# Side-chain changes in a minibinder against an S24 family peptidase

Our target is an S24 family peptidase from Bacteroidales.

Target sequence: MLFTDDRHRSIHEYVVGQQKSIEEVAEKLTALQSSDGYLLVPVYNFDAVGGMSATNDITDAPAYIEKYVPFAGAHDEDICVHVTGNSMIPTYSPGTLLLIRKVEGWREYFGYGHSFVLFLNDGRRILKEVRKFAENSKDFVLCVSHNKEYEPEELPKSMIVSVYKVIMALTNDGF

Starting minibinder: PSPEERRLLARQDELQRRIGDLQGRLLAQINEFKSLKAAGAPEIDVQIAISIVRRLARKLKRVKRQLAETEAAIEAVRAAQ

Folding the sequences together gives this model.
Amino acid sequence: MLFTDDRHRSIHEYVVGQQKSIEEVAEKLTALQSSDGYLLVPVYNFDAVGGMSATNDITDAPAYIEKYVPFAGAHDEDICVHVTGNSMIPTYSPGTLLLIRKVEGWREYFGYGHSFVLFLNDGRRILKEVRKFAENSKDFVLCVSHNKEYEPEELPKSMIVSVYKVIMALTNDGF
Amino acid sequence: PSPEERRLLARQDELQRRIGDLQGRLLAQINEFKSLKAAGAPEIDVQIAISIVRRLARKLKRVKRQLAETEAAIEAVRAAQ
Repeated sequence: MLFTDDRHRSIHEYVVGQQKSIEEVAEKLTALQSSDGYLLVPVYNFDAVGGMSATNDITDAPAYIEKYVPFAGAHDEDICVHVTGNSMIPTYSPGTLLLIRKVEGWREYFGYGHSFVLFLNDGRRILKEVRKFAENSKDFVLCVSHNKEYEPEELPKSMIVSVYKVIMALTNDGF
Repeated sequence: PSPEERRLLARQDELQRRIGDLQGRLLAQINEFKSLKAAGAPEIDVQIAISIVRRLARKLKRVKRQLAETEAAIEAVRAAQ
């Protein structure tokens, strides 16, 4: 009874009544996709995102997808972003395409010593090598830039909304 | 209802709304695939459409699992009365 508009009610009733067949069609379609060991991964451009809530699932915003690229060995929930700053040169130069994977349960096990894209509650997205902050590892991580002009920074875990591990990097000359 | 039961009921409502949204998006994307095939669209566009269907379908499965877990938790709280 949420809708009085016949169009909206009709859509709701169709979706409920067709739920099983829609999922069966989806299963068949995905089974027809190539099995040569790569997946098409969305490339997100978060620079076009205004002051949006950082607590939402970023994959729920398809309007920020600018293209799809193939990646061998990609997982279904992987996404791509471009490096936009110089804090990780020479390891990741601006314009580098990163395949990144969400780390669930990062509060329990972060996987220190690797590079991550961190989505912060102030809307920033930062790319850093993340190390254990020995002085207070309960509440902080140590963010390390590969560019020598940047100092290590202590980052409160309370600022982190989500953590994505860098899995692969690709230069633009390969696409 | 207890504060815990109220929290679980609110989560149940949220998950049900997400399922409806995902089902609508999935249907729309399946129709987009059909339209691309009928128009003879480039293969890359067809594969993108299938990839989007795949991602939506997997997310829908995950959210449905979360809903089932939430419903079981509501039953457990009510049985503890």

Every structure and every shift in binding we discuss is computed, and none has been checked by measurement.

## L26A and V53F

We begin with a change in each binder helix. L26, in the first, rests against target I22 and A26, while V53, in the second, meets target A26, L29 and T30. Computationally, the binder carrying L26A and V53F binds less well than the starting design, our template for now.

No reliable bound arrangement emerges. Alanine may leave a gap, or phenylalanine may crowd the target helix, but we cannot separate the two.

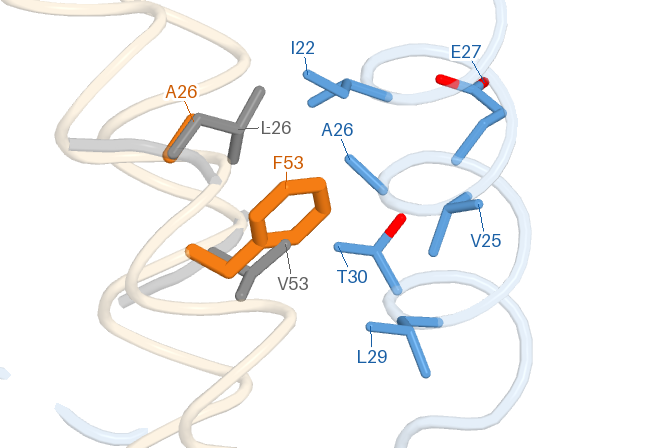
V53F and L26A laid onto the earlier design's pose near target I22, A26, L29 and T30, with old side chains gray, new ones orange and target residues blue. Each close-up shows one of several predicted models, with close polar atoms joined by dashes; only those that persist from model to model count as bonds in the text.

## R18Y

Now take R18, in the binder's first helix, which forms a salt bridge with target D60. The binder bearing R18Y is predicted to stick better than the template.

The tyrosine hydrogen-bonds to target D60 and lies against both it and N56. The ring probably offers a broader contact surface while keeping a polar link. Elsewhere, binder S51 moves its hydrogen bond from target Q33 to the backbone of target L40. This variant becomes the template.

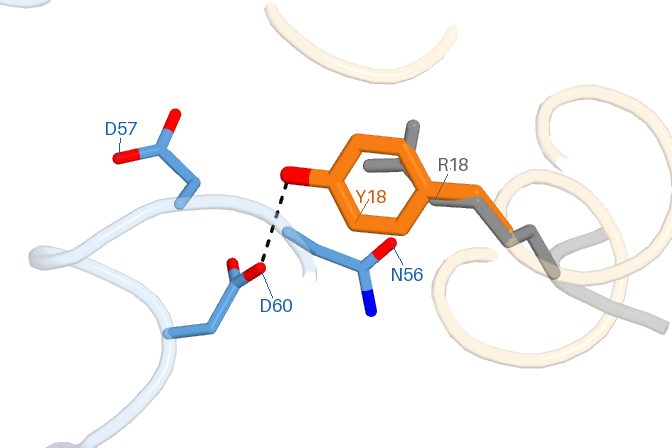
R18Y beside target N56, D57 and D60.

## I44M and K59T

In the second helix, binder I44 only grazes target L40, whereas K59 forms salt bridges with target D57 and D60 and a hydrogen bond to target T59. Carrying I44M and K59T, the binder is expected to bind far worse than the template.

Its position on the target is uncertain. Losing a positive charge between aspartates is a plausible cause, though this pair alone cannot establish it.

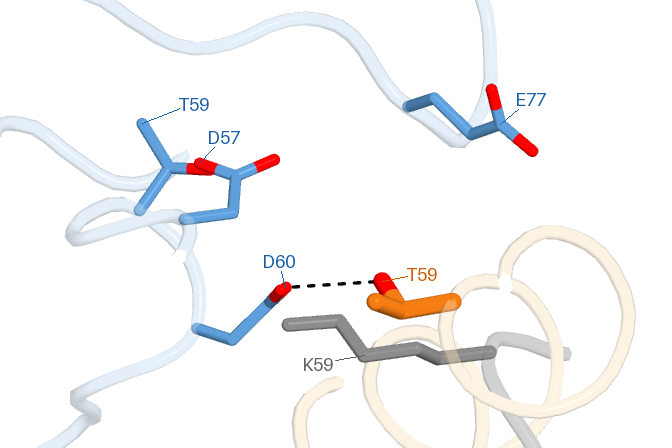
K59T near target D57, T59 and D60.

## I50R

Binder I50, also in the second helix, leans on target Q33. Against the template, the I50R variant roughly ties on predicted affinity.

Arginine touches target T30 and L32 and hydrogen-bonds to the T30 backbone. Meanwhile, binder I30 and F33 lose their contacts with target V25 and L29, respectively. Gains and losses may cancel, and the template keeps isoleucine.

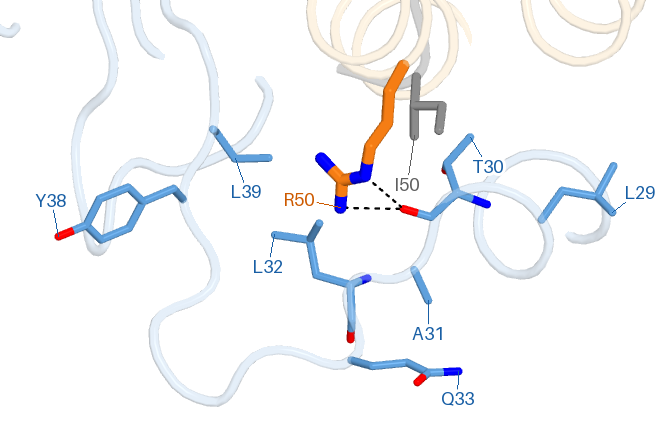
I50R among target L29, T30, L32 and Q33.

## I48W and R54Q

Along the same helix, binder I48 sits against target Y68. Binder R54 touches target T30 and L39, hydrogen-bonds to the T30 backbone and pairs with target D76. Computationally, the binder carrying I48W and R54Q compares very unfavorably with the template.

We have no dependable complex to inspect. Glutamine cannot keep the salt bridge, and tryptophan may be too bulky, so either change could be responsible.

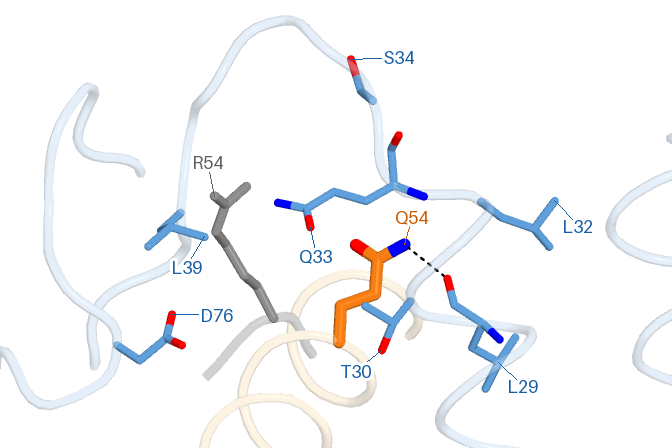
R54Q with target T30, L39 and D76.

## L26F and R55P

We return to binder L26, against target I22 and A26. Changing with it is R55 in the second helix, which touches target P42 and hydrogen-bonds to the backbone of target L40 and D78. The binder bearing L26F and R55P is predicted to stick less well than the template.

The binder cannot be placed with confidence. Proline removes those side-chain hydrogen bonds and tends to disrupt helices, but the larger ring at position 26 may also contribute.

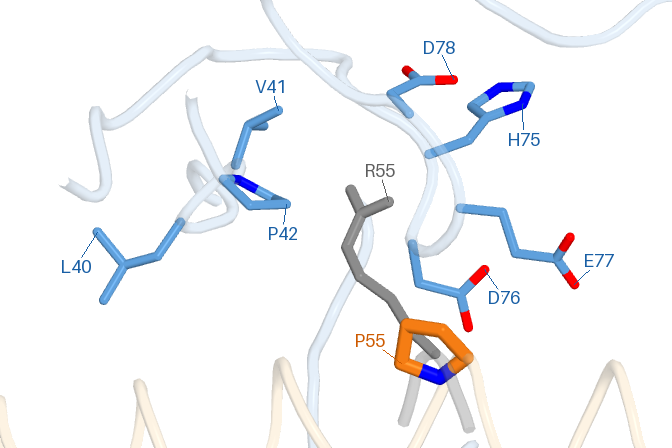
R55P near target L40, P42 and D78.

## L22E

Binder L22, in the first helix, has no consistent contact with the target. Carrying L22E, the binder is expected to bind worse than the template.

No clear pose results, and the contacts do not explain the loss. Repulsion from target D60 is only a possibility.

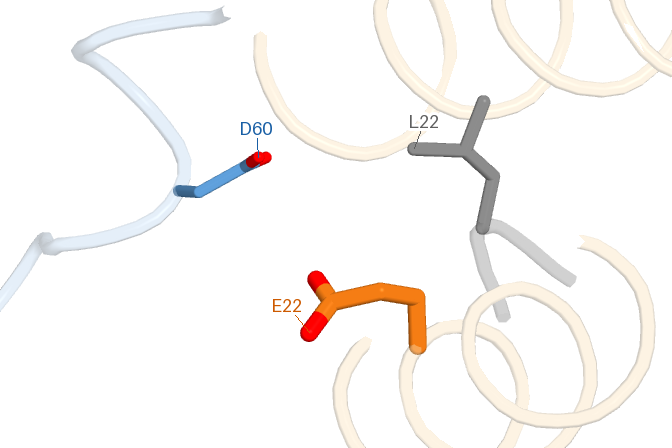
L22E with target D60.

## Y18R and I44L

Here binder Y18, which lies against target N56 and D60 and hydrogen-bonds to the latter, returns to arginine. Binder I44, just brushing target L40, becomes leucine. Against the template, this variant loses on predicted affinity.

Arginine now pairs with target D57, leucine finds no lasting partner, and binder R62 loses a salt bridge to target E104. Given what R18Y does alone, the missing tyrosine is the likelier cause.

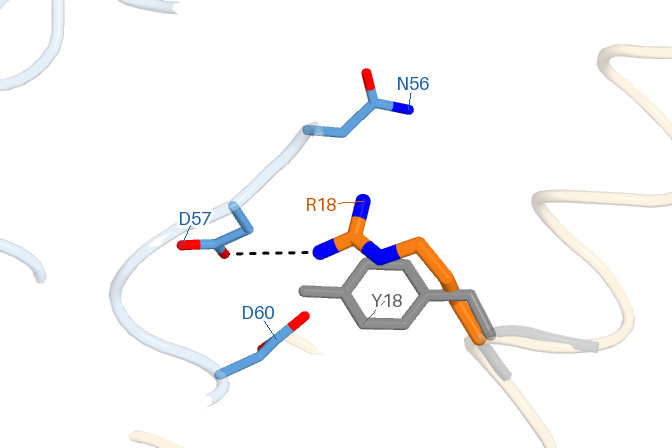
Y18R beside target N56, D57 and D60.

## I52Y

Binder I52, in the second helix, rests on target Y68. Computationally, the binder carrying I52Y compares unfavorably with the template.

Tyrosine reaches target P62 and I65 and hydrogen-bonds to the backbone of target T59 and D60. But binder R25 loses its salt bridge to that aspartate, and binder D21 ends up near it, negative against negative. The new contacts seem to cost more than they return.

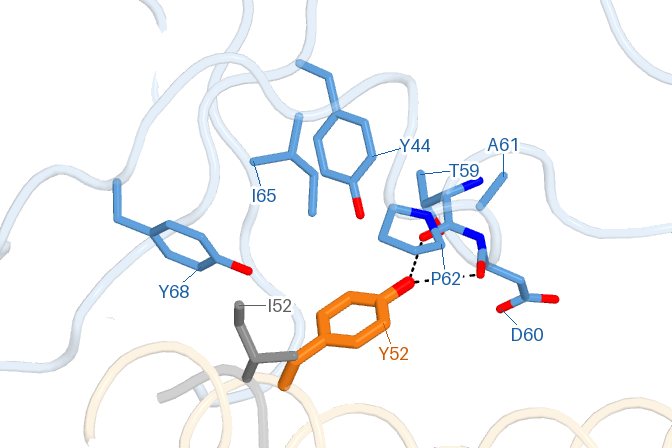
I52Y among target T59, D60, P62, I65 and Y68.

## K59Y

Now binder K59 changes alone. Recall its salt bridges to target D57 and D60 and its hydrogen bond to target T59. The binder bearing K59Y is predicted to stick far worse than the template.

We get no trustworthy placement. A rigid, neutral ring is presumably a poor substitute for a flexible, positive side chain in this acidic loop.

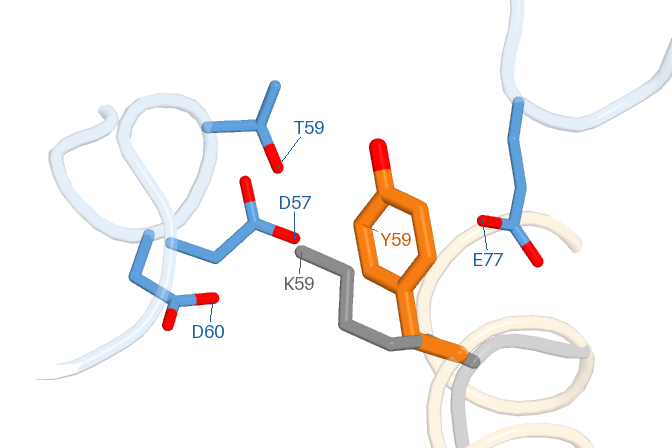
K59Y laid onto the earlier design's pose near target D57, T59 and D60.

## R58K

Next door, binder R58 lies against target D76 and forms a salt bridge with it. Carrying R58K, the binder is expected to bind much like the template.

Lysine preserves both interactions, suggesting that arginine's particular shape offers no advantage here. The template stays as it is.

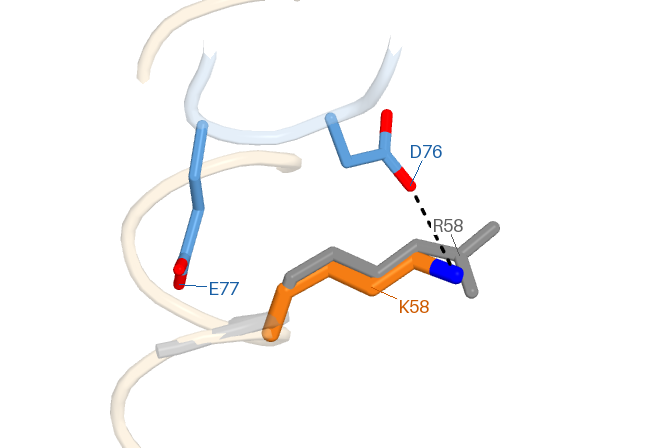
R58K beside target D76 and E77.

## K59E

This change reverses the charge of binder K59, the partner of target D57, T59 and D60. Against the template, the K59E variant loses heavily on predicted affinity.

The bound geometry is unresolved, but glutamate would likely turn attraction to those aspartates into repulsion.

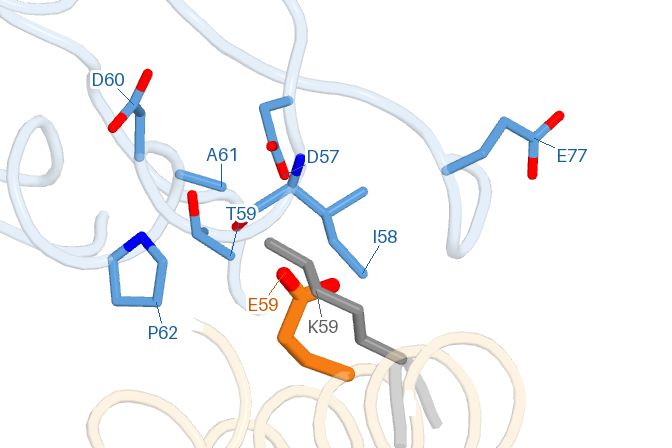
K59E near target D57, T59, D60 and E77.

## K59A

Alanine instead trims away the lysine that reaches target D57, T59 and D60. Computationally, the binder carrying K59A binds less well than the template.

Again we lack a reliable pose. The loss is milder than with tyrosine or glutamate, suggesting that removing lysine has a cost of its own, to which awkward shape or opposite charge adds.

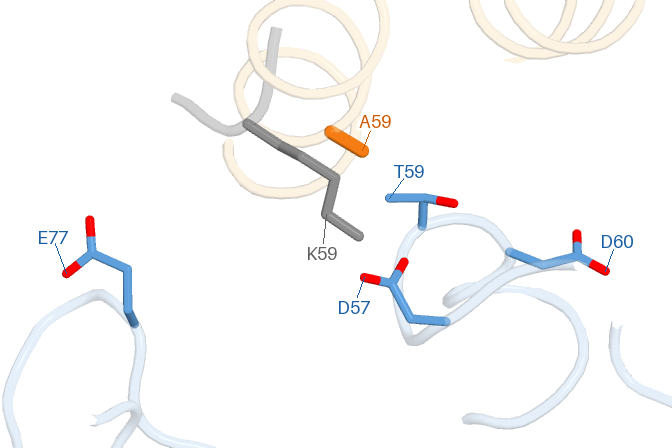
K59A with target D57, T59 and D60.

## Y18D

Back in the first helix, binder Y18 covers target N56 and D60 and hydrogen-bonds to D60. The binder bearing Y18D is predicted to stick less well than the template.

Aspartate makes no persistent contact. Binder R25 also stops packing against target D60, and binder K59 loses its hydrogen bond to target T59. A short, negative side chain probably has neither the reach nor the charge for this loop.

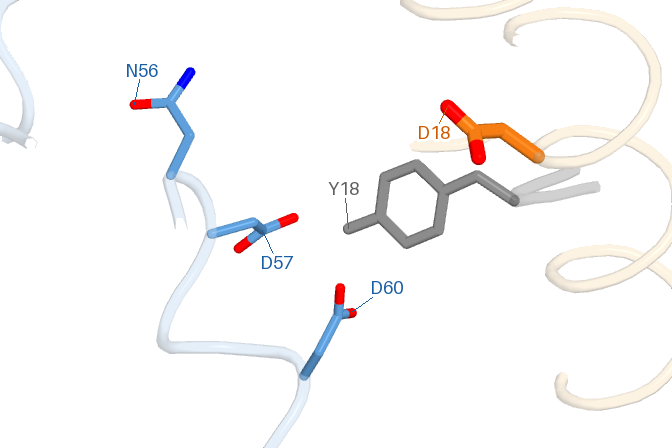
Y18D beside target N56, D57 and D60.

## S51R and L60M

Both changes fall in the second helix, where binder S51 hydrogen-bonds to the backbone of target L40 and binder L60 touches target E23. Carrying S51R and L60M, the binder is expected to bind far worse than the template.

No convincing complex appears. Arginine may not fit where serine approaches the target strand, although we cannot rule out the methionine.

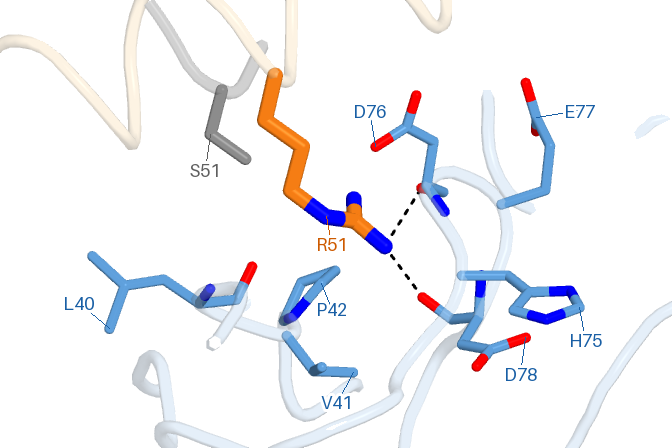
S51R near target L40, V41 and P42.

## E14R and R58A

Binder E14, in the first helix, has no regular target partner, while binder R58 touches target D76 and pairs with its charge. Against the template, the variant with E14R and R58A wins by a wide margin on predicted affinity.

R14 only skims target N56, A58 nestles against target D76 and E77, and binder I50 gains contact with target L29. These modest contacts hardly explain so large a gain. Replacing a negative charge with a positive one near the acidic loop may help, as may a closer fit at alanine, but neither change is tested alone. Both enter the template.

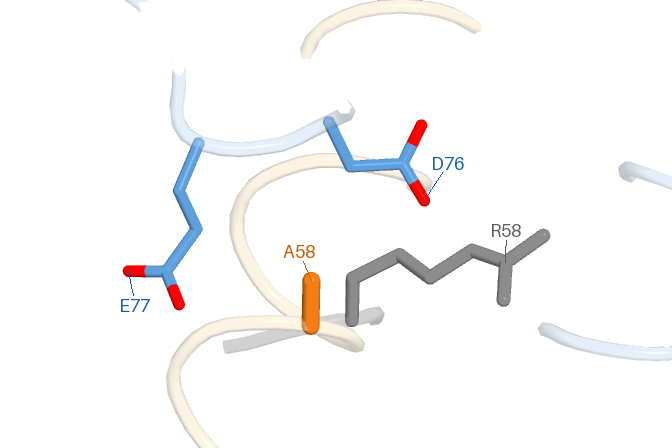
R58A beside target D76 and E77.

## I52E

We revisit binder I52, still resting on target Y68. Computationally, the binder carrying I52E compares favorably with the updated template.

Glutamate stays against target Y68 and adds a hydrogen bond to it, whereas tyrosine at this position reaches toward other residues. That added bond may outweigh the salt bridges lost between binder R54 and target D76 and between binder K59 and target D57. This change is kept.

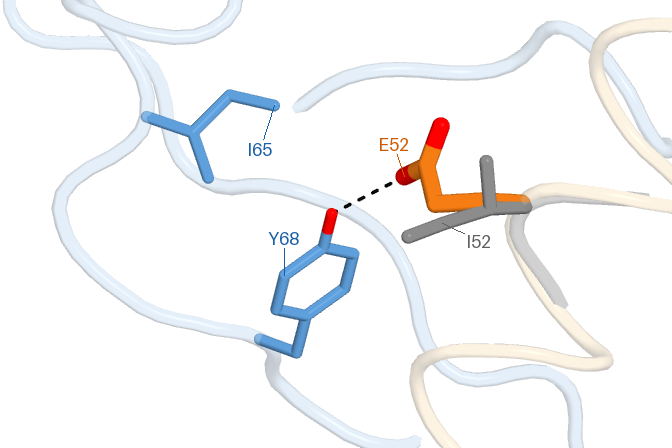
I52E with target I65 and Y68.

## E14R, R18Y, I52E and R58A together

The best design in this series carries these four changes. It is predicted to bind far better than the start, and its interface is modelled with confidence.

Final minibinder: PSPEERRLLARQDRLQRYIGDLQGRLLAQINEFKSLKAAGAPEIDVQIAISEVRRLAAKLKRVKRQLAETEAAIEAVRAAQ

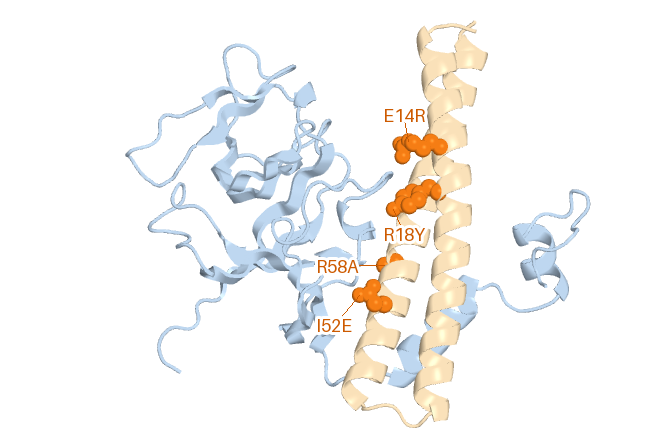
The whole final complex, with the target pale blue, the binder pale orange and side chains that differ from the start as orange spheres.

So what does this target want? Along its helix from I22 to Q33, the predictions favor a hydrophobic binder face, supplied here by L26, L27, I30, F33, I50 and V53. At the acidic patch around target D57 and D60, they favor binder tyrosine at 18 and lysine at 59, supported by R25. Beside target Y68, they favor glutamate at binder position 52, with I48 retained. Binder S51, R54 and R55 supply hydrogen bonds to the target backbone and seem worth preserving, though each is tested only alongside another change. Arginine at 14 and alanine at 58 are favored as a pair.

The predictions argue against replacing binder K59, placing an acid at 18 or 22, or putting tyrosine at 52. More tentatively, they discourage extra bulk at 48, 51 and 53 and proline within the second helix. Throughout, they favor weighing each new contact against what it displaces elsewhere.